Exploring a Minibinder Interface with BetI

The starting design was an 86-residue helical minibinder, modelled with its first and third helices lying along the N-terminal region of BetI, a transcriptional regulator from Mycobacteriales. Every structure and outcome here reflects a computer prediction rather than a laboratory measurement.

Target sequence: MSESSTPADLLERRRPGLRERKKQQTRERIIDVALELCDAQGFDATTVEQIADAADVSPRTVNRYFESKEEIVIAPIEVWGQAMAEYLRAQPPHDNELQAMLDGFLALTDRIIEADEPVPFRWFQQMQNIIRGSAAVRARSLDAGEHKTQQMCDVLAERIGQPADSLPVRLLLGTWHTIMRVGTEVEAVDGNCATSARGMADAVVAAYREFLRICGNVCVSSPTSDSDPSAR

Starting design: SNQAMIELYESIFDSVLDIFLRSDPDYDEEDRQKGLDELDGKIDEKVDEYAKAVGLSEEEKEALLAQLRKEYREAFLIALEETRDD

The two are predicted to dock like this:
């Protein structure tokens, strides 16, 4: 009886998935220190060896988790994409999937404000600062790899009943990414980087609303539906 | 008390888990020793607090410390080896 309650037994029993949890914590630690170093001293001045030393891991561990230094810095995009996909998978179908994505973005913003989840807002601020100062990082952030958007493609495909590589899915996701990017870039240009998650969210909402206004102007030849009241 | 003993074990367990999770998946001998040294320090700290709170004799404190160090060091080393990256 007492031997079954040893510290070794407790460690193994009370923390299932310990290997996966350790991998995730190590990955997050690498991202955190890389963003801090790159924001403070510049992307080009920061080496993988400096990142590894600050994260208290070997350079081999860093290279095992990330294909390049750029991939470390833009990792917050992947984290948001995963959280967005999880949110949307749980939501009922929507006639306007761009609105559904905006609703998910706002819900995630609320979680960041309340609990710093899935990651601290500081990571997005640091990433945005680094993107502004490095053409290489900016290029990588624009050319988001298949691995960073695949969960969103899959969930959108399921939601609208189309293949993940179809034109509707690709246009929805591409338009959403453009709204996000332009909204966050305008906020950064008009002053310092967004100082709060609410400020960033307001900028993205403004970009979405402007997109809708622009689309209304472009769609001038669309017939007016009889279901639309003439008095607005 | 019984509650104080439970709190001691859980506090040490949480500390050991934290040390383990922060270790490099590609650890070397220096990392292993660093982890063991930190582990010993945390156990010493928690046992000292417990001993003062419940009034253990110095002999009882030393016996508890020796037991916990042996058991937690062994568990820590096993967990490290089983989760080592290739």
């Amino acid at each position: 009886m007492s031997e079954s309650s040893t510290p070794a037994d407790l460690l193994e029993r009370r923390r299932p998935g310990l290997r996966e949890r350790k991998k995730q914590q190590t990955r997050e630690r690498i991202i955190d220190v890389a963003l801090e170093l790159c924001d403070a001293q510049g992307f080009d001045a920061t080496t993988v060896e400096q990142i590894a030393d600050a994260a208290d891991v070997s350079p081999r561990t860093v290279n095992r988790y990330f294909e390049s230094k750029e991939e470390i810095v833009i990792a917050p995009i992947e984290v948001w994409g995963q959280a967005m996909a999880e949110y949307l998978r749980a939501q009922p179908p929507h006639d306007n999937e761009l609105q559904a994505m905006l609703d998910g973005f706002l819900a995630l913003t609320d979680r960041i404000i309340e609990a710093d989840e899935p990651v601290p807002f500081r990571w997005f601020q640091q990433m945005q600062n680094i993107i502004r100062g490095s053409a290489a990082v900016r290029a990588r952030s624009l050319d988001a790899g298949e691995h960073k958007t695949q969960q969103m493609c899959d969930v959108l495909a399921e939601r609208i009943g189309q293949p993940a590589d179809s034109l509707p899915v690709r246009l929805l996701l591409g338009t959403w990414h453009t709204i996000m990017r332009v909204g966050t870039e305008v906020e950064a240009v008009d002053g310092n980087c967004a100082t709060s998650a609410r400020g960033m969210a307001d900028a993205v909402v403004a970009a979405y609303r402007e997109f809708l206004r622009i689309c209304g102007n472009v769609c001038v030849s669309s017939p007016t539906s009889d279901s639309d009241p003439s008095a607005r | 008390s019984n509650q104080a003993m439970i709190e001691l074990y859980e506090s040490i367990f949480d500390s050991v888990l934290d040390i383990f999770l922060r270790s490099d998946p590609d650890y070397d001998e220096e990392d292993r020793q660093k982890g063991l040294d930190e582990l010993d320090g945390k156990i010493d700290e928690k046992v000292d607090e417990y001993a003062k709170a419940v009034g253990l004799s110095e002999e009882e404190k030393e016996a508890l410390l020796a037991q916990l160090r042996k058991e937690y060091r062994e568990a820590f080393l096993i967990a490290l080896e089983e989760t080592r990256d290739d």

At one end of the interface, the binder's Phe13, Tyr72, Ala75 and Ala79 covered a nonpolar patch around the target's Pro7, Leu10 and Leu11. In the middle, binder Phe20 and Leu21 lay against target Lys22 and its neighbours. Beyond them, the loop after the binder's first helix brought Asp24 and Asp26 to the target's Ser58, Arg60 and Thr61. Each round mutated the best design so far, called the parent.

The first round changed Leu17 to Glu and Tyr72 to Val, and the variant ranked worse. In the parent, Leu17 on the first helix grazed target Leu18 and Arg21, while Tyr72 on the third rested against target Pro7. The variant could not be placed reliably. Losing nonpolar surface at either position may have been responsible.

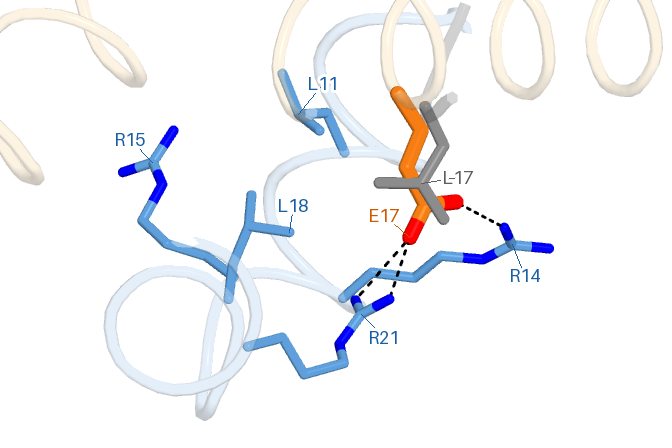
Leu17 to Glu, with the old side chain in gray, the new one in orange, and target residues including Arg14, Leu18 and Arg21 in blue. The close-ups each come from a single predicted structure, whose polar contacts are dashed; the text goes by what most predictions agree on, which may be fewer bonds.

Arg22 to Gln with Ala75 to Leu left the ranking about the same. Binder residue 22 kept its hydrogen bond to target Arg29, made through the backbone. On the third helix, Leu75 touched target Pro7 and Leu11, where alanine had touched Pro7 and Ala8. Contacts added elsewhere brought no clear benefit, and the starting design remained the parent.

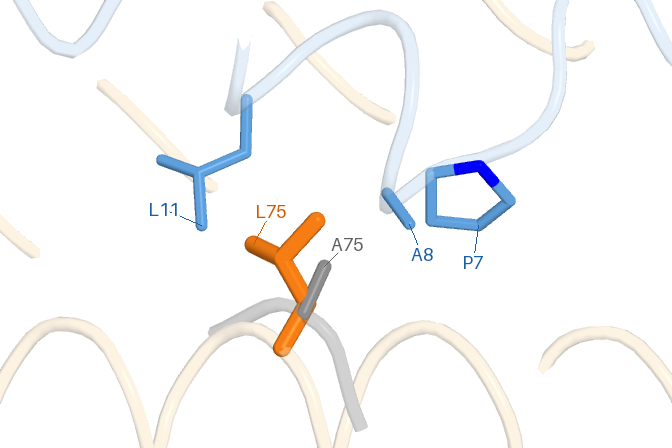
Ala75 to Leu beside target Pro7, Ala8 and Leu11.

Asp24 to Ser with Ala75 to Asp produced a large predicted loss. The parent's Asp24 sat against target Val57 and hydrogen-bonded to Thr61 and the backbone of Ser58. No dependable arrangement emerged for the variant. Serine may have been too short for those bonds, and a charge at position 75 probably suited the nonpolar patch poorly.

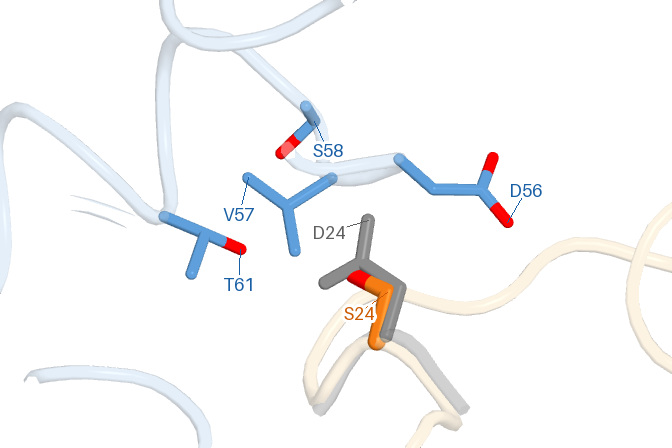
Asp24 to Ser, laid onto the parent's pose, with target Val57, Ser58 and Thr61.

Next came Asp24 to Leu and Leu80 to Phe, which ranked far worse. Leucine's side chain cannot make the aspartate's hydrogen bonds, while phenylalanine added bulk at a third-helix position that had only brushed target Lys22. The variant's placement was uncertain. Both rounds that removed Asp24 suggested it mattered, though neither changed it alone.

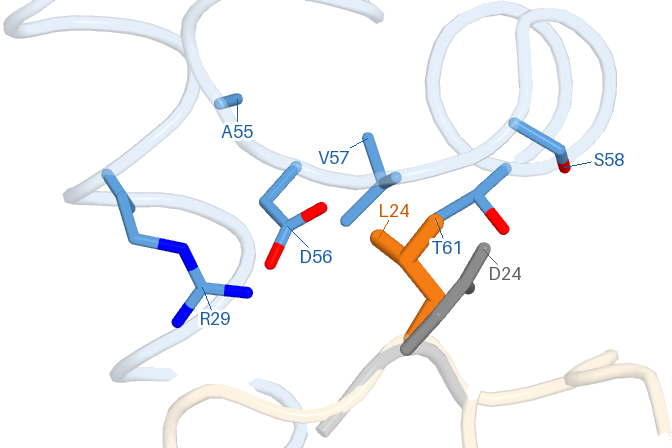
Asp24 to Leu, overlaid on the parent's pose, near target Val57, Ser58 and Thr61.

Arg84 to Leu, in the binder's tail, came out behind in the prediction. The arginine had made only glancing contact with target Arg19, and the variant had no trustworthy placement, so the contacts did not explain the loss.

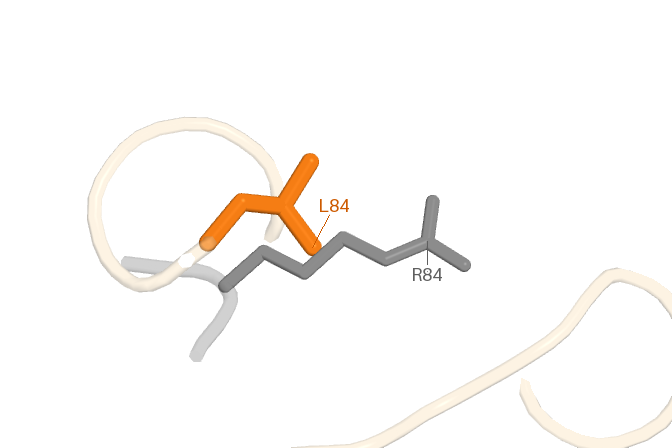
Arg84 to Leu, with no target residue close enough to be drawn.

With Ser23 to Val, the design was predicted to bind better. The serine, in the loop after the first helix, had hydrogen-bonded to target Lys22, and the valine bonded to that lysine through its backbone. Its branched side chain may have restricted the loop to a useful shape. This variant became the parent.

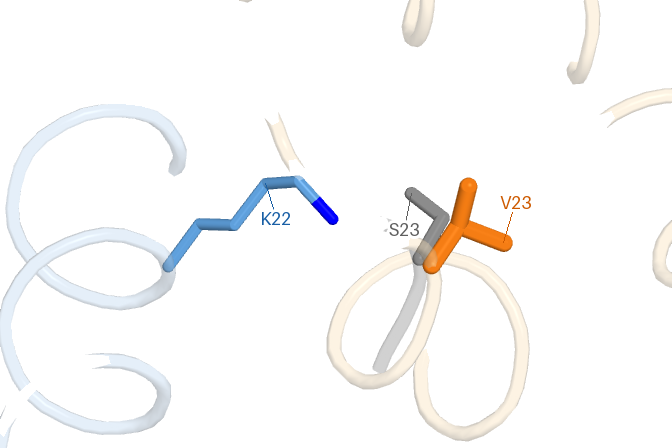
Ser23 to Val next to target Lys22.

Pro25 to Asp together with Phe76 to Trp fell far behind in the prediction. The loop proline had rested on target Lys22 and Thr26, and Phe76 on the third helix had just reached target Leu11. The variant's contacts were too uncertain to read. Aspartate might have fitted the loop poorly, or tryptophan might have crowded the binder's helices.

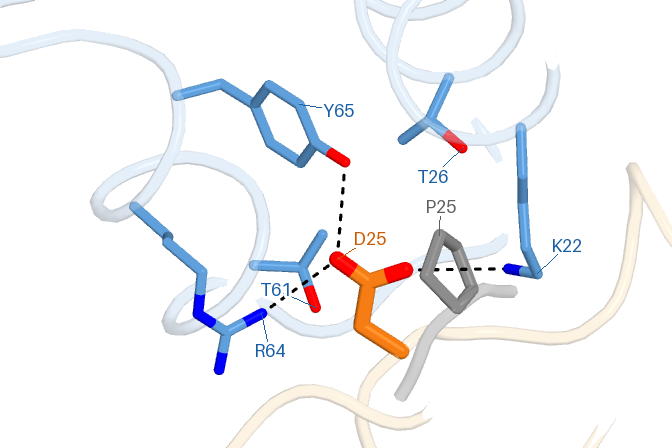
Pro25 to Asp among target Lys22, Thr26, Arg64 and Tyr65.

Tyr9 to Phe made no real difference to the ranking. In the parent, this first-helix tyrosine lay against target Ser5 and Pro7, whereas phenylalanine only skimmed Ser5. The hydroxyl appeared dispensable, but the mutation was not kept.

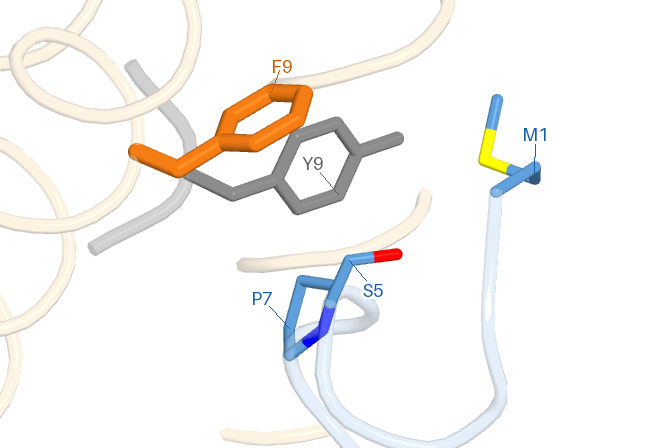
Tyr9 to Phe with target Met1, Ser5 and Pro7.

The following round combined Tyr9 to Phe with Thr83 to Val and ranked worse. Phe9 touched target Pro7, and Val83, at the end of the third helix, kept threonine's contact with target Arg19 while adding Lys22. Among other shifts, binder Pro25 lost target Lys22 and binder Ala75 lost target Pro7. Since Phe9 alone had been neutral, Val83 was the likelier cause, perhaps because it lacks threonine's hydroxyl.

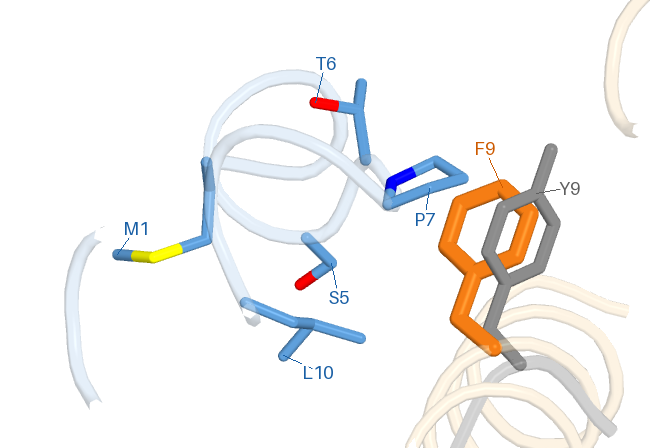
Tyr9 to Phe near target Ser5, Thr6, Pro7 and Leu10.

A large predicted loss followed Val23 to Thr with Thr83 to Trp. In the parent, these positions met target Lys22 and Arg19 respectively, but the variant could not be positioned with confidence. Threonine resembles valine in shape, so the bulky tryptophan was the more natural suspect, although the pair left that unproven.

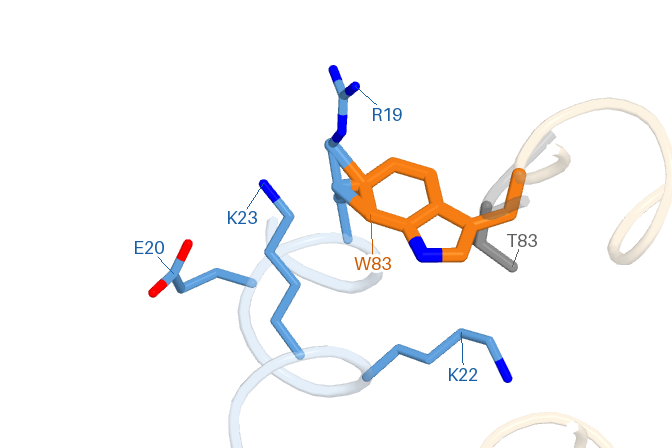
Thr83 to Trp beside target Arg19, Glu20, Lys22 and Lys23.

Leu21 to Ile and Arg22 to Leu, at the end of the first helix, also ranked far worse. Leu21 had nestled among target Arg21, Lys22 and Gln25, while binder Arg22 made only light contact. No reliable complex was predicted. Isoleucine branches closer to the backbone and may have spoiled the fit, though losing the arginine could also have contributed.

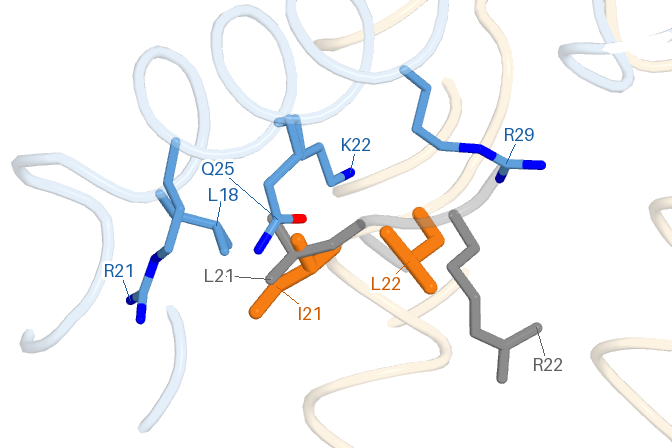
Leu21 to Ile and Arg22 to Leu, facing target Arg21, Lys22, Gln25 and Arg29.

The variant carrying Leu21 to Asp and Pro25 to Phe was predicted to bind far worse. Both original residues had leaned on target Lys22, and where their replacements sat was unclear. Aspartate would offer little nonpolar surface to the long stems of the target's arginine and lysine, and phenylalanine may have disturbed the loop.

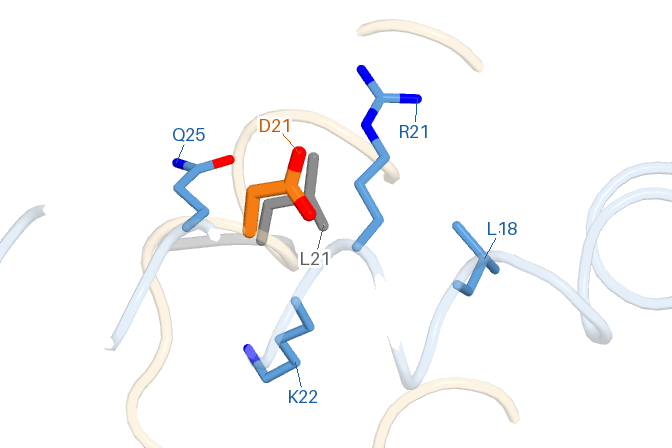
Leu21 to Asp, laid onto the parent's pose, with target Leu18, Arg21, Lys22 and Gln25.

Pro25 to Glu with Ala79 to Leu came out ahead in the prediction. Glu25 kept the contact with target Lys22 and reached target Tyr65, forming a hydrogen bond that a shorter aspartate might miss. Leu79 settled against target Leu11, which alanine had scarcely reached. Salt bridges also appeared from binder Glu10 to target Arg13 and Arg14, and from binder Asp14 to Arg14. Either mutation could have driven the gain, and both were carried forward.

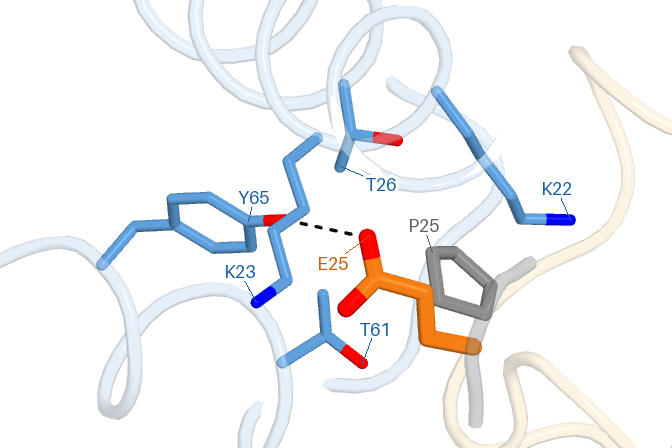
Pro25 to Glu among target Lys22, Thr26 and Tyr65.

Val23 to Ile with Glu74 to Lys ranked about level with the new parent. Isoleucine, branched like valine, preserved the backbone hydrogen bond to target Lys22. Position 74 on the third helix had no lasting target contact with either charge. Neither mutation was retained.

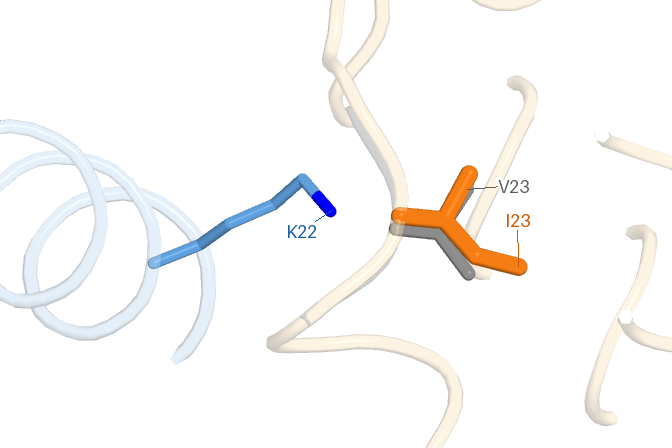
Val23 to Ile next to target Lys22.

Phe20 to Val and Ala75 to Ile brought a predicted gain. On the first helix, Val20 gave up the ring's packing against target Lys22 but kept the backbone hydrogen bond. Ile75 covered target Pro7 and Leu11, where the parent's alanine only grazed Leu11. Binder Tyr9 shifted onto target Thr6 and Pro7, and binder Leu17 met target Arg14, which lost its salt bridge to binder Glu10. Fuller coverage of the nonpolar patch may have helped, but Leu75 had earlier made the same contacts without a gain, so Val20 or the changed surroundings could also have mattered. Both mutations passed into the parent.

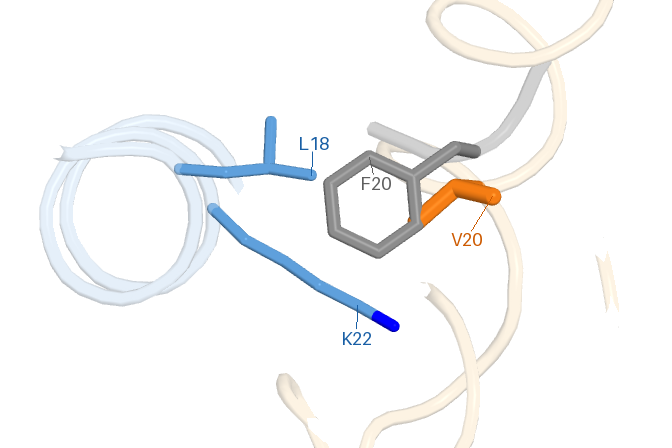
Phe20 to Val beside target Leu18 and Lys22.

Ile6 to Met with Glu25 to His ranked worse. Met6 on the first helix made closer contact with target Ser5 than isoleucine had. His25 still hydrogen-bonded to target Tyr65, but lacked the hydrogen bond to target Thr26 and the salt bridge to target Arg64 that glutamate made in this parent. Removing a negative charge from that basic neighbourhood was a plausible cause.

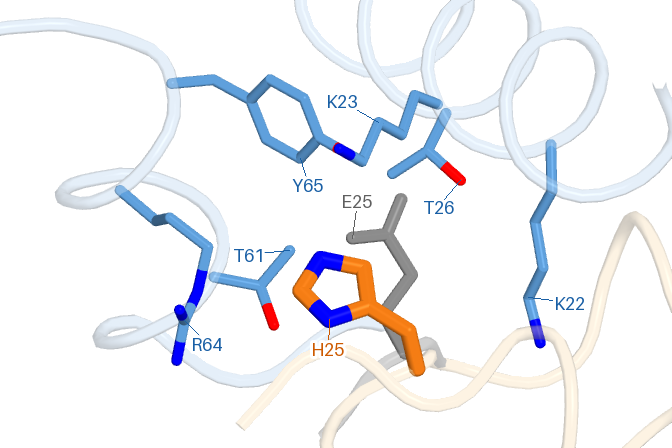
Glu25 to His among target Lys22, Thr26, Arg64 and Tyr65.

Glu10 to Leu with Asp26 to Leu gave a predicted loss. Position 10 on the first helix touched target Leu10 either way. In the loop, Leu26 lay against target Arg60, Thr61 and Arg64 but forfeited aspartate's hydrogen bond to Ser58 and salt bridge to Arg60. Binder Glu25 also lost its bridge to Arg64, suggesting that nonpolar contact was a poor substitute for charge pairing here.

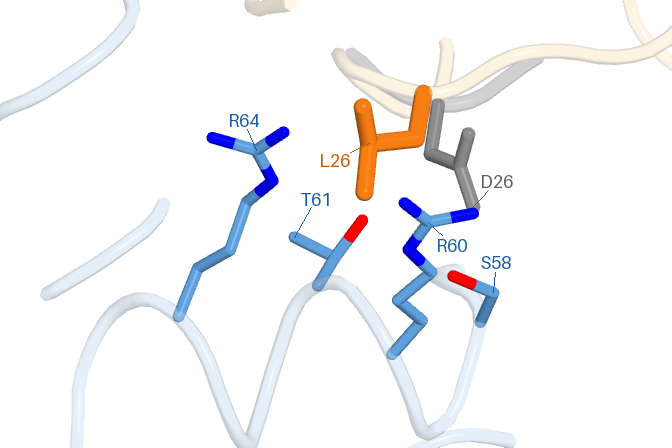
Asp26 to Leu with target Ser58, Arg60, Thr61 and Arg64.

The best design overall carried Phe20 to Val, Ser23 to Val, Pro25 to Glu, Ala75 to Ile and Ala79 to Leu. It ranked far better than the start, and its interface was predicted with confidence.

Final design: SNQAMIELYESIFDSVLDIVLRVDEDYDEEDRQKGLDELDGKIDEKVDEYAKAVGLSEEEKEALLAQLRKEYREIFLILLEETRDD

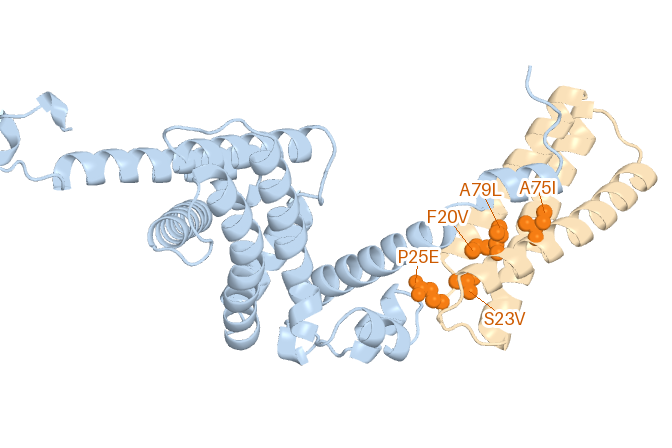
The final complex, with the target in pale blue, the binder in pale orange, and side chains that differ from the start as orange spheres.

Against BetI, the predictions favored nonpolar side chains over the target's Pro7, Leu10, Leu11 and Leu18. The binder supplied aromatic rings at positions 9, 13 and 72, and aliphatic chains at 17, 75 and 79. Around target Lys22, the preferred binder residues were leucine at 21, valine or isoleucine at 23, and threonine at 83. Facing the target's Ser58, Arg60, Thr61, Arg64 and Tyr65, the predictions favored an acidic loop of Asp24, Glu25 and Asp26, able to accept hydrogen bonds and pair with the arginines.

They disfavored stripping acids from that loop, putting acids at binder positions 17, 21 or 75, placing larger aromatics at 76, 80 or 83, and replacing Arg84 with leucine. Most of these preferences came from paired mutations, so the broad pattern was firmer than any single assignment: close nonpolar packing along the helices, and negative charge where the loop met the target's basic surface.